Mutating a nanobody against an archaeal HypC/HybG/HupF family hydrogenase formation chaperone

Target chaperone: MCLAYPGKVVELKNKGAVALVDYGNQQREASNVLMHAKPGQWVLVQQKVIVQTLSKKEALESLDAWSEAAKEETKES

Starting nanobody, numbered sequentially along the chain: QVQLVESGGGLVQAEGSLRLSCLVSGDYTIGVILGWYRQAPGKQREFVARIHPNGMPEYADSVRGRFTISKDNSKKTLYLQMGSLQPEDTAVYYCRLLGSNSYWGQGTQVTVSS

Modelled complex:
Amino acid sequence: MCLAYPGKVVELKNKGAVALVDYGNQQREASNVLMHAKPGQWVLVQQKVIVQTLSKKEALESLDAWSEAAKEETKES
Amino acid sequence: QVQLVESGGGLVQAEGSLRLSCLVSGDYTIGVILGWYRQAPGKQREFVARIHPNGMPEYADSVRGRFTISKDNSKKTLYLQMGSLQPEDTAVYYCRLLGSNSYWGQGTQVTVSS
Repeated sequence: MCLAYPGKVVELKNKGAVALVDYGNQQREASNVLMHAKPGQWVLVQQKVIVQTLSKKEALESLDAWSEAAKEETKES
Repeated sequence: QVQLVESGGGLVQAEGSLRLSCLVSGDYTIGVILGWYRQAPGKQREFVARIHPNGMPEYADSVRGRFTISKDNSKKTLYLQMGSLQPEDTAVYYCRLLGSNSYWGQGTQVTVSS
């Protein structure tokens, strides 16, 4: 589950109440009733609800943070 | 550039509590992952806890239930509330920021006496 992994809104459904969020390797629906994100915006999803919008700079920093964390999990001595 | 400064370490008796703070300054965003790591004498540095951009915490098994990580974005401060401390928690505790680059603080000593 990519709860803290940023995704990009690619489509709105149900009159904007649902967003299709793209994570690169998969797309997942999330409720958009809290933040009212628009296509092209970066978001954080928690429990299938968009809970935060991010600027492009913030999203790219978060992607870099995740990449660095993944290196820690696979790092060998 | 990012700088991290830990504080709140000290000497405490077993079963005691401490709260560590880490002031994070410089050019970073709310998208970063912030964490605490520790290194005991003669051991490798180990993960303790991290907090993700949406506020979701992660803990090492050895501290789950005893430690609580949190952050205050308005104060640019990361916290580690440590409870039920044991002698094996004795270590230098480091704050870390993961973002476009990775940064470490200089560390704060926590010593738990039996």

None of these binders has been made or tested, so every structure and binding effect is a prediction.

Problem. The starting nanobody is the incumbent, the best design so far. What follows from mutating its Asp27 to Thr and Ile33 to Thr in CDR1, and Asn54 to Ser in CDR2?

Solution. Predicted affinity falls, and no reliable pose emerges. In the incumbent, Asp27 forms a salt bridge with target Lys57, Ile33 rests on target Ala65 and Trp66, and Asn54 meets target Ala4. Losing charge or nonpolar surface could be responsible, but the three effects cannot be separated.

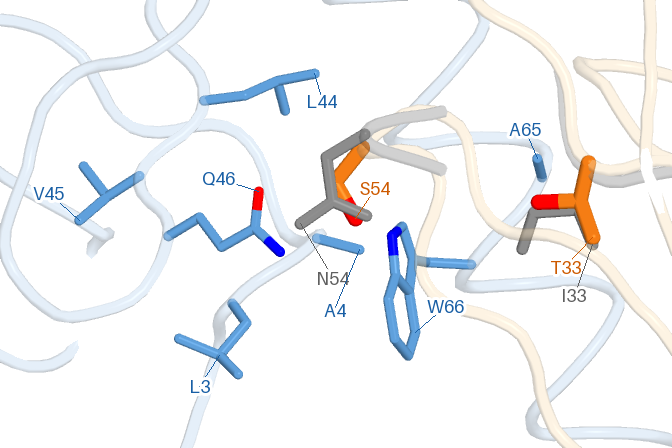
Asn54 to Ser and Ile33 to Thr, overlaid on the incumbent's pose, with old side chains gray, new ones orange, and target residues including Ala4, Ala65 and Trp66 blue. Throughout, dashed lines are the polar contacts of just the one model drawn; some don't hold up in repeat predictions, and the text doesn't count them.

Problem. What if binder Ile30 goes to Lys, Ile33 to Trp, and Gly99 in CDR3 to Phe?

Solution. The set is expected to reduce affinity, and the binder's placement becomes uncertain. Ile30 lies against target Leu54 and Glu58, Ile33 against Ala65 and Trp66, and Gly99 only grazes the target helix. Two large rings may crowd that helix, though no single mutation can be blamed.

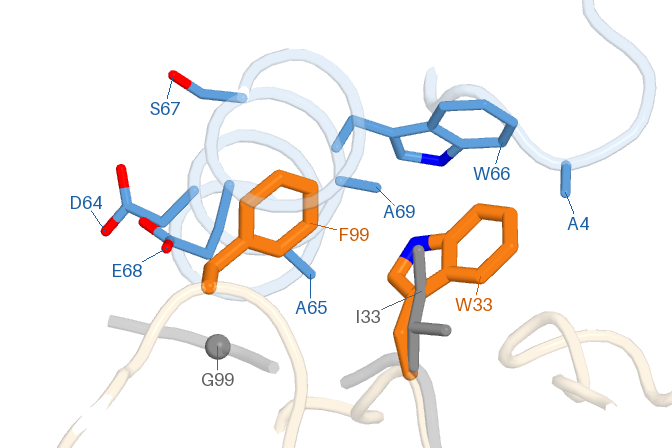
Gly99 to Phe and Ile33 to Trp, overlaid near target Asp64, Ala65 and Trp66.

Problem. How does Leu98 to Tyr, in CDR3, fare?

Solution. It is computed to be unfavorable, with no dependable pose. Leu98 covers target Ala65 and Ala69, a nonpolar patch that may accommodate tyrosine's hydroxyl-tipped ring poorly.

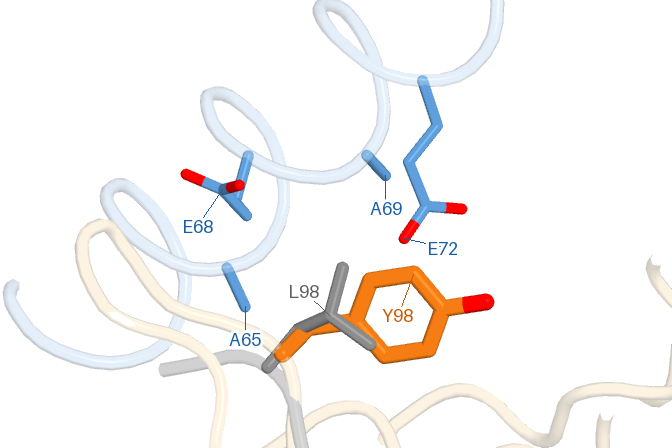
Leu98 to Tyr, overlaid near target Ala65 and Ala69.

Problem. What does Thr29 to Asn do in CDR1?

Solution. Predicted affinity is lower, and the complex is poorly defined. Thr29 nestles against target Lys57 and Glu58 while its backbone hydrogen-bonds to Glu61. Asparagine lacks threonine's methyl group and branching near the backbone, which may support that fit.

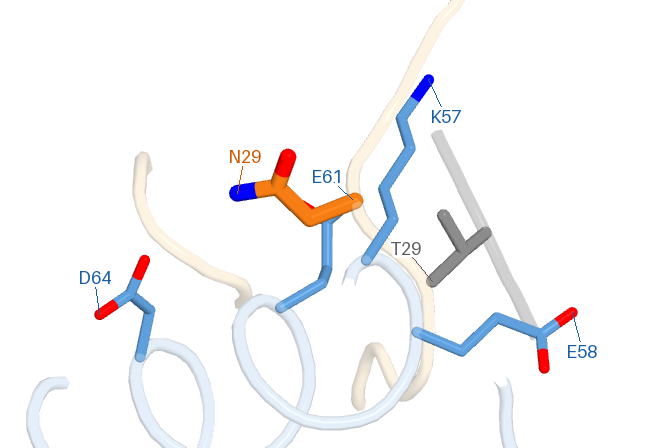
Thr29 to Asn, overlaid near target Lys57, Glu58 and Glu61.

Problem. What is the effect of Arg96 to Tyr in CDR3?

Solution. The mutation is predicted to impair binding and yields no trustworthy pose. Arg96 pairs with target Glu72, and neutral tyrosine cannot form that salt bridge, a likely reason for the loss.

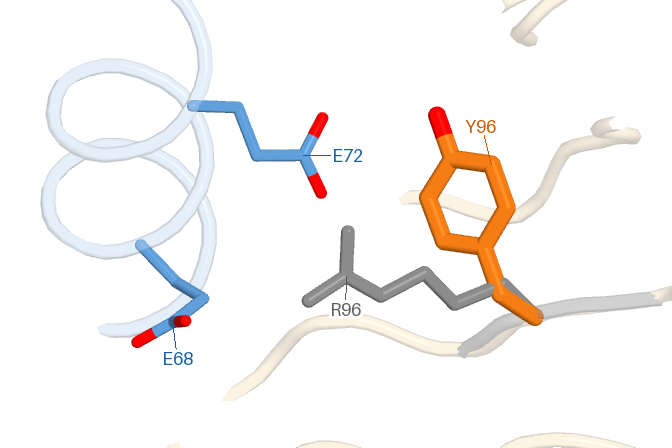
Arg96 to Tyr, overlaid near target Glu68 and Glu72.

Problem. This round combines Pro53 to Ile and Met56 to Gln in CDR2 with Ser100 to His in CDR3. What happens?

Solution. Predicted affinity rises sharply, and this variant becomes the incumbent. Pro53 only brushes target Leu44 and Ser62, whereas Ile53 sits against target Leu44 and Leu54. Gln56 trades methionine's packing on target Leu3 for a faint contact with Cys2. His100 retains serine's hydrogen bond to target Asp64 but not its backbone bond to Glu61. The new hydrophobic contact is a plausible source of the gain, although the round isolates none of the mutations.

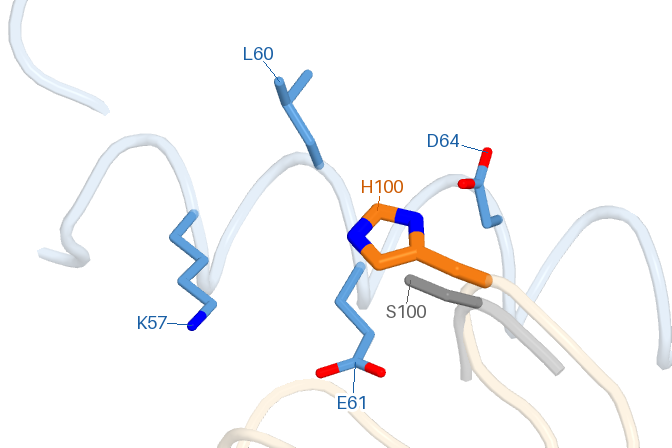
Ser100 to His beside target Glu61 and Asp64.

Problem. Where does binder Ile53 to Gly lead?

Solution. Predicted affinity is far lower, with no convincing pose. Glycine has no side chain to cover target Leu44 and Leu54, and it may also loosen CDR2.

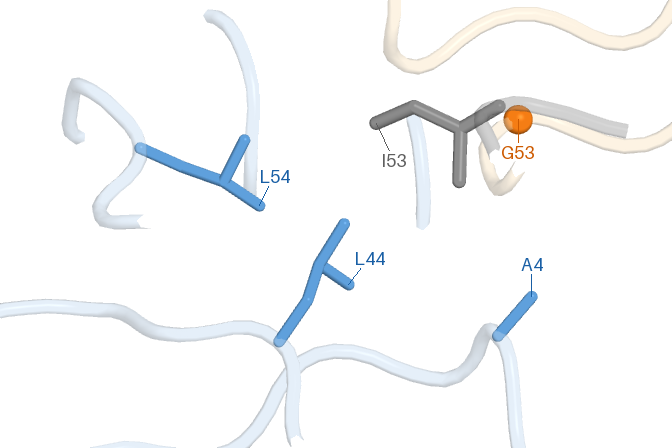
Ile53 to Gly, overlaid near target Leu44 and Leu54.

Problem. And binder His100 to Pro?

Solution. This is computed to be highly unfavorable, leaving the pose unresolved. Histidine, like serine before it, hydrogen-bonds to target Asp64. Proline cannot donate a hydrogen bond and constrains the backbone, and either property could explain the result.

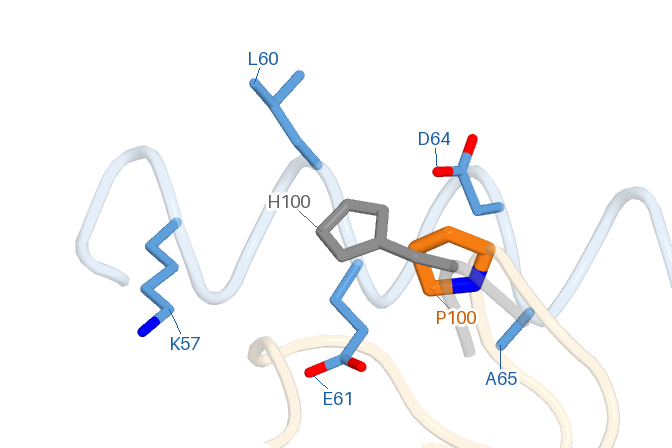
His100 to Pro, overlaid near target Glu61 and Asp64.

Problem. How does Arg50 to Asn, in CDR2, compare with the incumbent?

Solution. It is expected to reduce affinity greatly, and the binder cannot be placed reliably. Here Arg50 forms salt bridges with target Glu72 and Glu73. Asparagine is short and neutral, so it probably cannot serve this acidic pair.

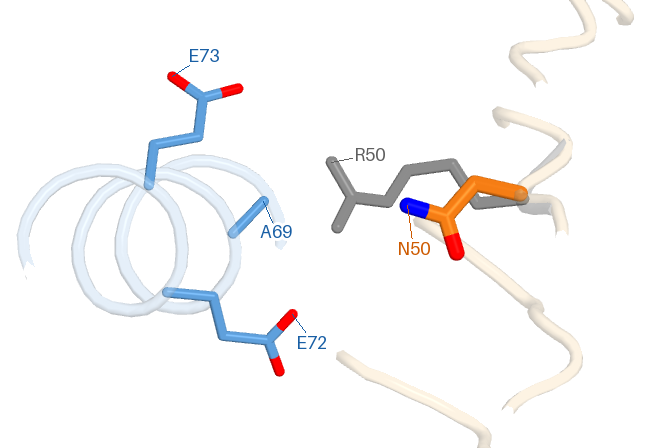
Arg50 to Asn, overlaid near target Glu72 and Glu73.

Problem. What comes of binder Ile33 to Asp?

Solution. Predicted affinity falls steeply, and no clear pose remains. Ile33 covers target Ala65 and Trp66. Burying a carboxylate against these nonpolar residues, on an already acidic helix, is likely to be costly.

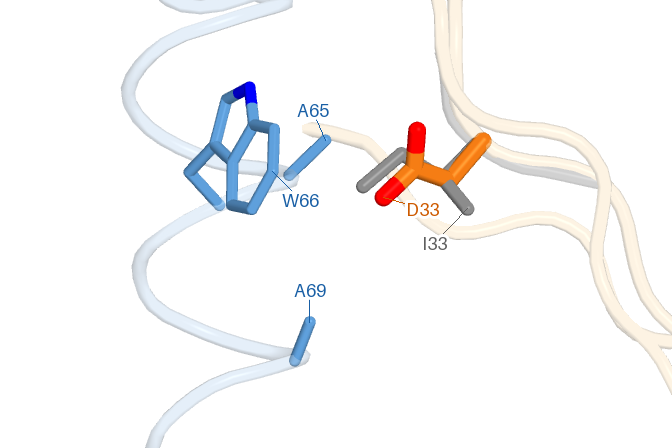
Ile33 to Asp, overlaid near target Ala65 and Trp66.

Problem. Suppose binder Gly99 goes to Ile. What is the outcome?

Solution. The mutation is predicted to impair binding severely, and the modelled complex is unreliable. Gly99 lightly contacts target Glu61, Asp64, Ala65 and Glu68. Light contact need not mean spare room: a bulky side chain may collide with the helix or disturb a loop shape that glycine permits.

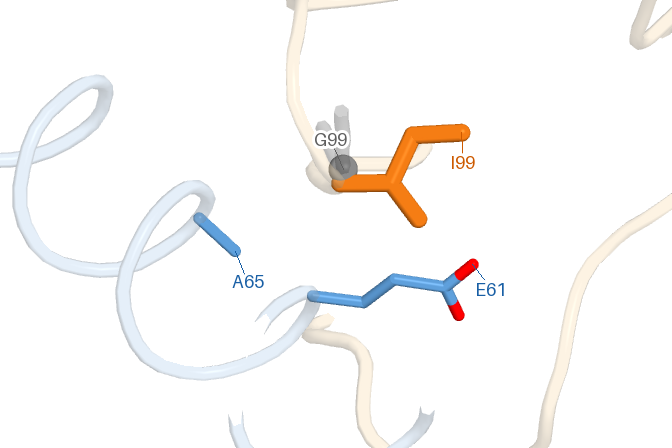
Gly99 to Ile beside target Glu61 and Ala65.

Problem. What does binder Arg96 to Lys bring?

Solution. Predicted affinity is higher, and Lys96 joins the incumbent. Both residues form a salt bridge with target Glu72, so the contacts do not explain the gain. Together with the tyrosine result, this suggests that the position needs a positive charge.

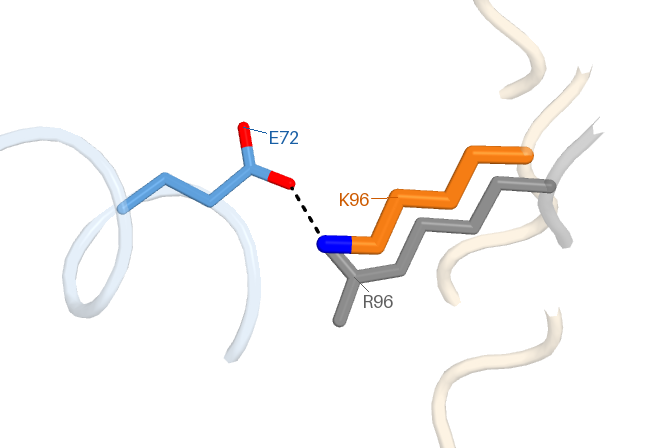
Arg96 to Lys beside target Glu72.

Problem. With Lys96 in place, how does binder Ile53 to Gly fare?

Solution. It is again computed to be strongly unfavorable. The packing on target Leu44 and Leu54 disappears, and Gly53 makes no lasting contact. Binder Thr29 gains packing on target Glu61, and His100 a backbone hydrogen bond to it, but these apparently cannot replace the hydrophobic contact.

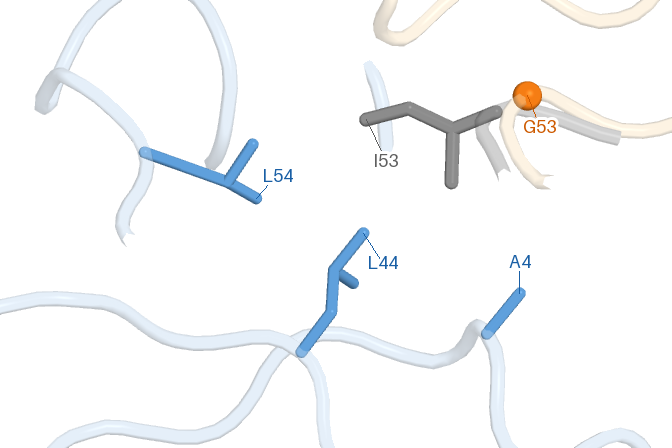
Ile53 to Gly beside target Ala4, Leu44 and Leu54.

Problem. What results from Tyr28 to Gly in CDR1, together with Arg50 to Phe and Asn54 to Gln in CDR2?

Solution. Predicted affinity is much lower, without a credible pose. In the incumbent, Tyr28 skims target Glu61, Arg50 pairs with Glu72, and Asn54 rests on Ala4. Losing the salt bridge would fit the earlier Arg50 result, but the other mutations may contribute.

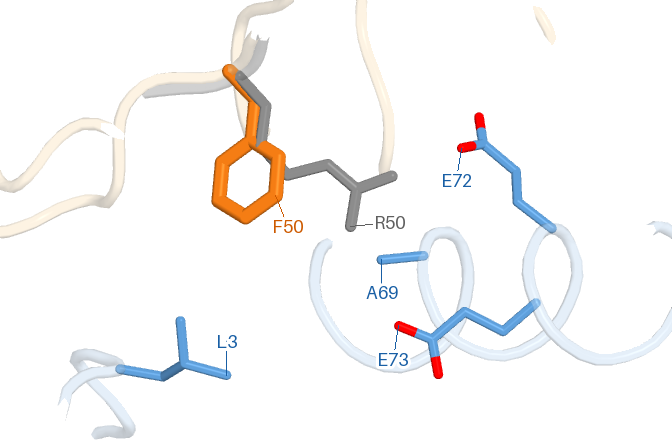
Arg50 to Phe, overlaid near target Glu72 and Glu73.

Problem. What about binder Asn54 to Leu?

Solution. The mutation is expected to enhance affinity and is carried into the incumbent. Asparagine packs only against target Ala4, while leucine also reaches the strand residues Leu44 and Gln46. It probably extends the hydrophobic contact made by neighboring Ile53.

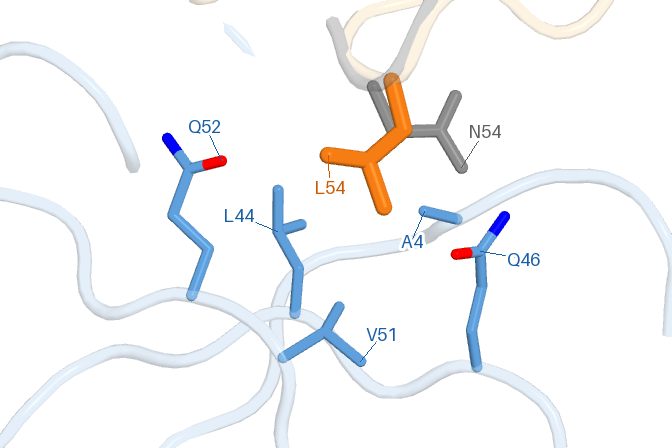
Asn54 to Leu beside target Ala4, Leu44 and Gln46.

Problem. How does binder Leu98 to Phe affect binding?

Solution. Predicted affinity is essentially unchanged, so the incumbent stays. Leu98 now lies on target Glu68 and Ala69, and phenylalanine adds Ala65 and Glu72. However, Glu72 loses its hydrogen bond with the binder's framework Tyr37 and its salt bridge with Arg50, so gains and losses may cancel. A ring can evidently fit, which suggests that tyrosine's earlier result reflects its hydroxyl or the different background.

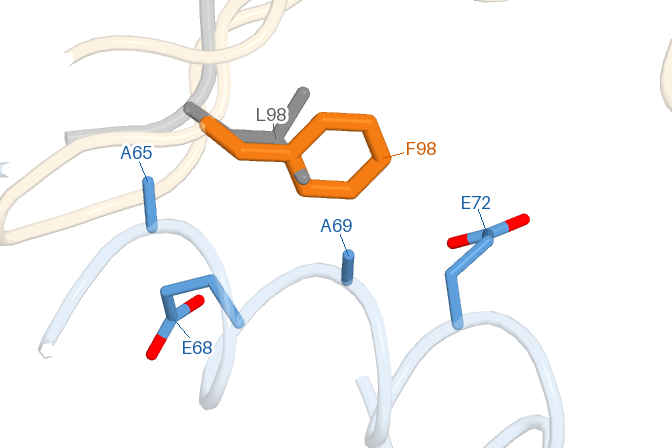
Leu98 to Phe beside target Ala65, Glu68, Ala69 and Glu72.

Problem. What happens when binder Glu58, in CDR2, goes to Lys?

Solution. Predicted affinity falls a long way, and the pose becomes doubtful. Binder Glu58 sits near the like charge of target Glu73, so reversing its charge might seem helpful. The contacts do not explain the loss.

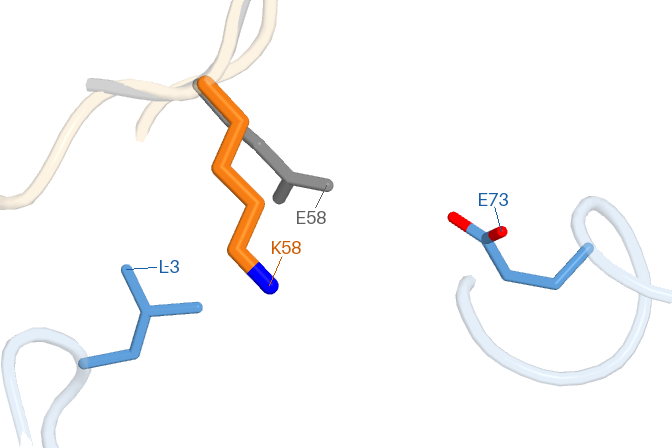
Binder Glu58 to Lys, overlaid near target Leu3 and Glu73.

The best design overall carries Pro53 to Ile, Asn54 to Leu, Met56 to Gln, Arg96 to Lys and Ser100 to His. Its interface is modelled with confidence, and its predicted affinity is far higher than the starting nanobody's.

Final nanobody: QVQLVESGGGLVQAEGSLRLSCLVSGDYTIGVILGWYRQAPGKQREFVARIHILGQPEYADSVRGRFTISKDNSKKTLYLQMGSLQPEDTAVYYCKLLGHNSYWGQGTQVTVSS

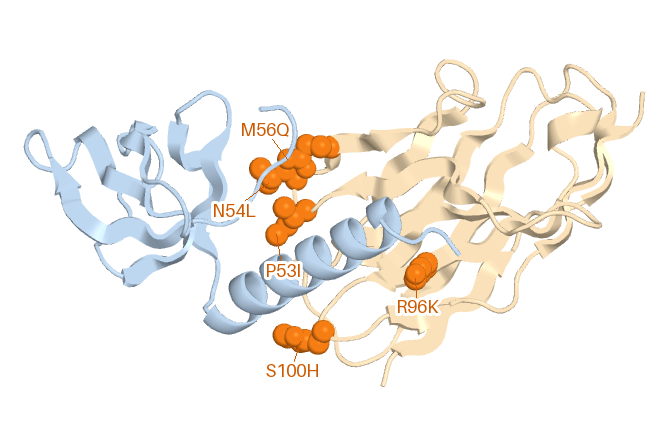
The final complex, with the target pale blue, the binder pale orange, and side chains that differ from the start as orange spheres.

The predictions favor a binder that covers the target's nonpolar patches and complements its acidic helix. Aliphatic side chains suit the patches: binder Ile53 and Leu54 over target Ala4, Leu44, Gln46 and Leu54, Ile33 on Ala65 and Trp66, and Leu98 by Ala69, where phenylalanine does about as well. Positive charges at binder positions 50 and 96, best as arginine and lysine respectively among those tried, pair with target Glu72. A hydrogen-bonding residue at binder position 100 serves target Asp64, while Thr29 fits against target Lys57, Glu58 and Glu61.

The predictions disfavor neutralizing binder position 50 or 96, removing the side chain at 53, and placing an acid at 33, asparagine at 29, tyrosine at 98, bulk at 99 or proline at 100. They also favor keeping binder Glu58 over lysine, despite the acidic target residue nearby.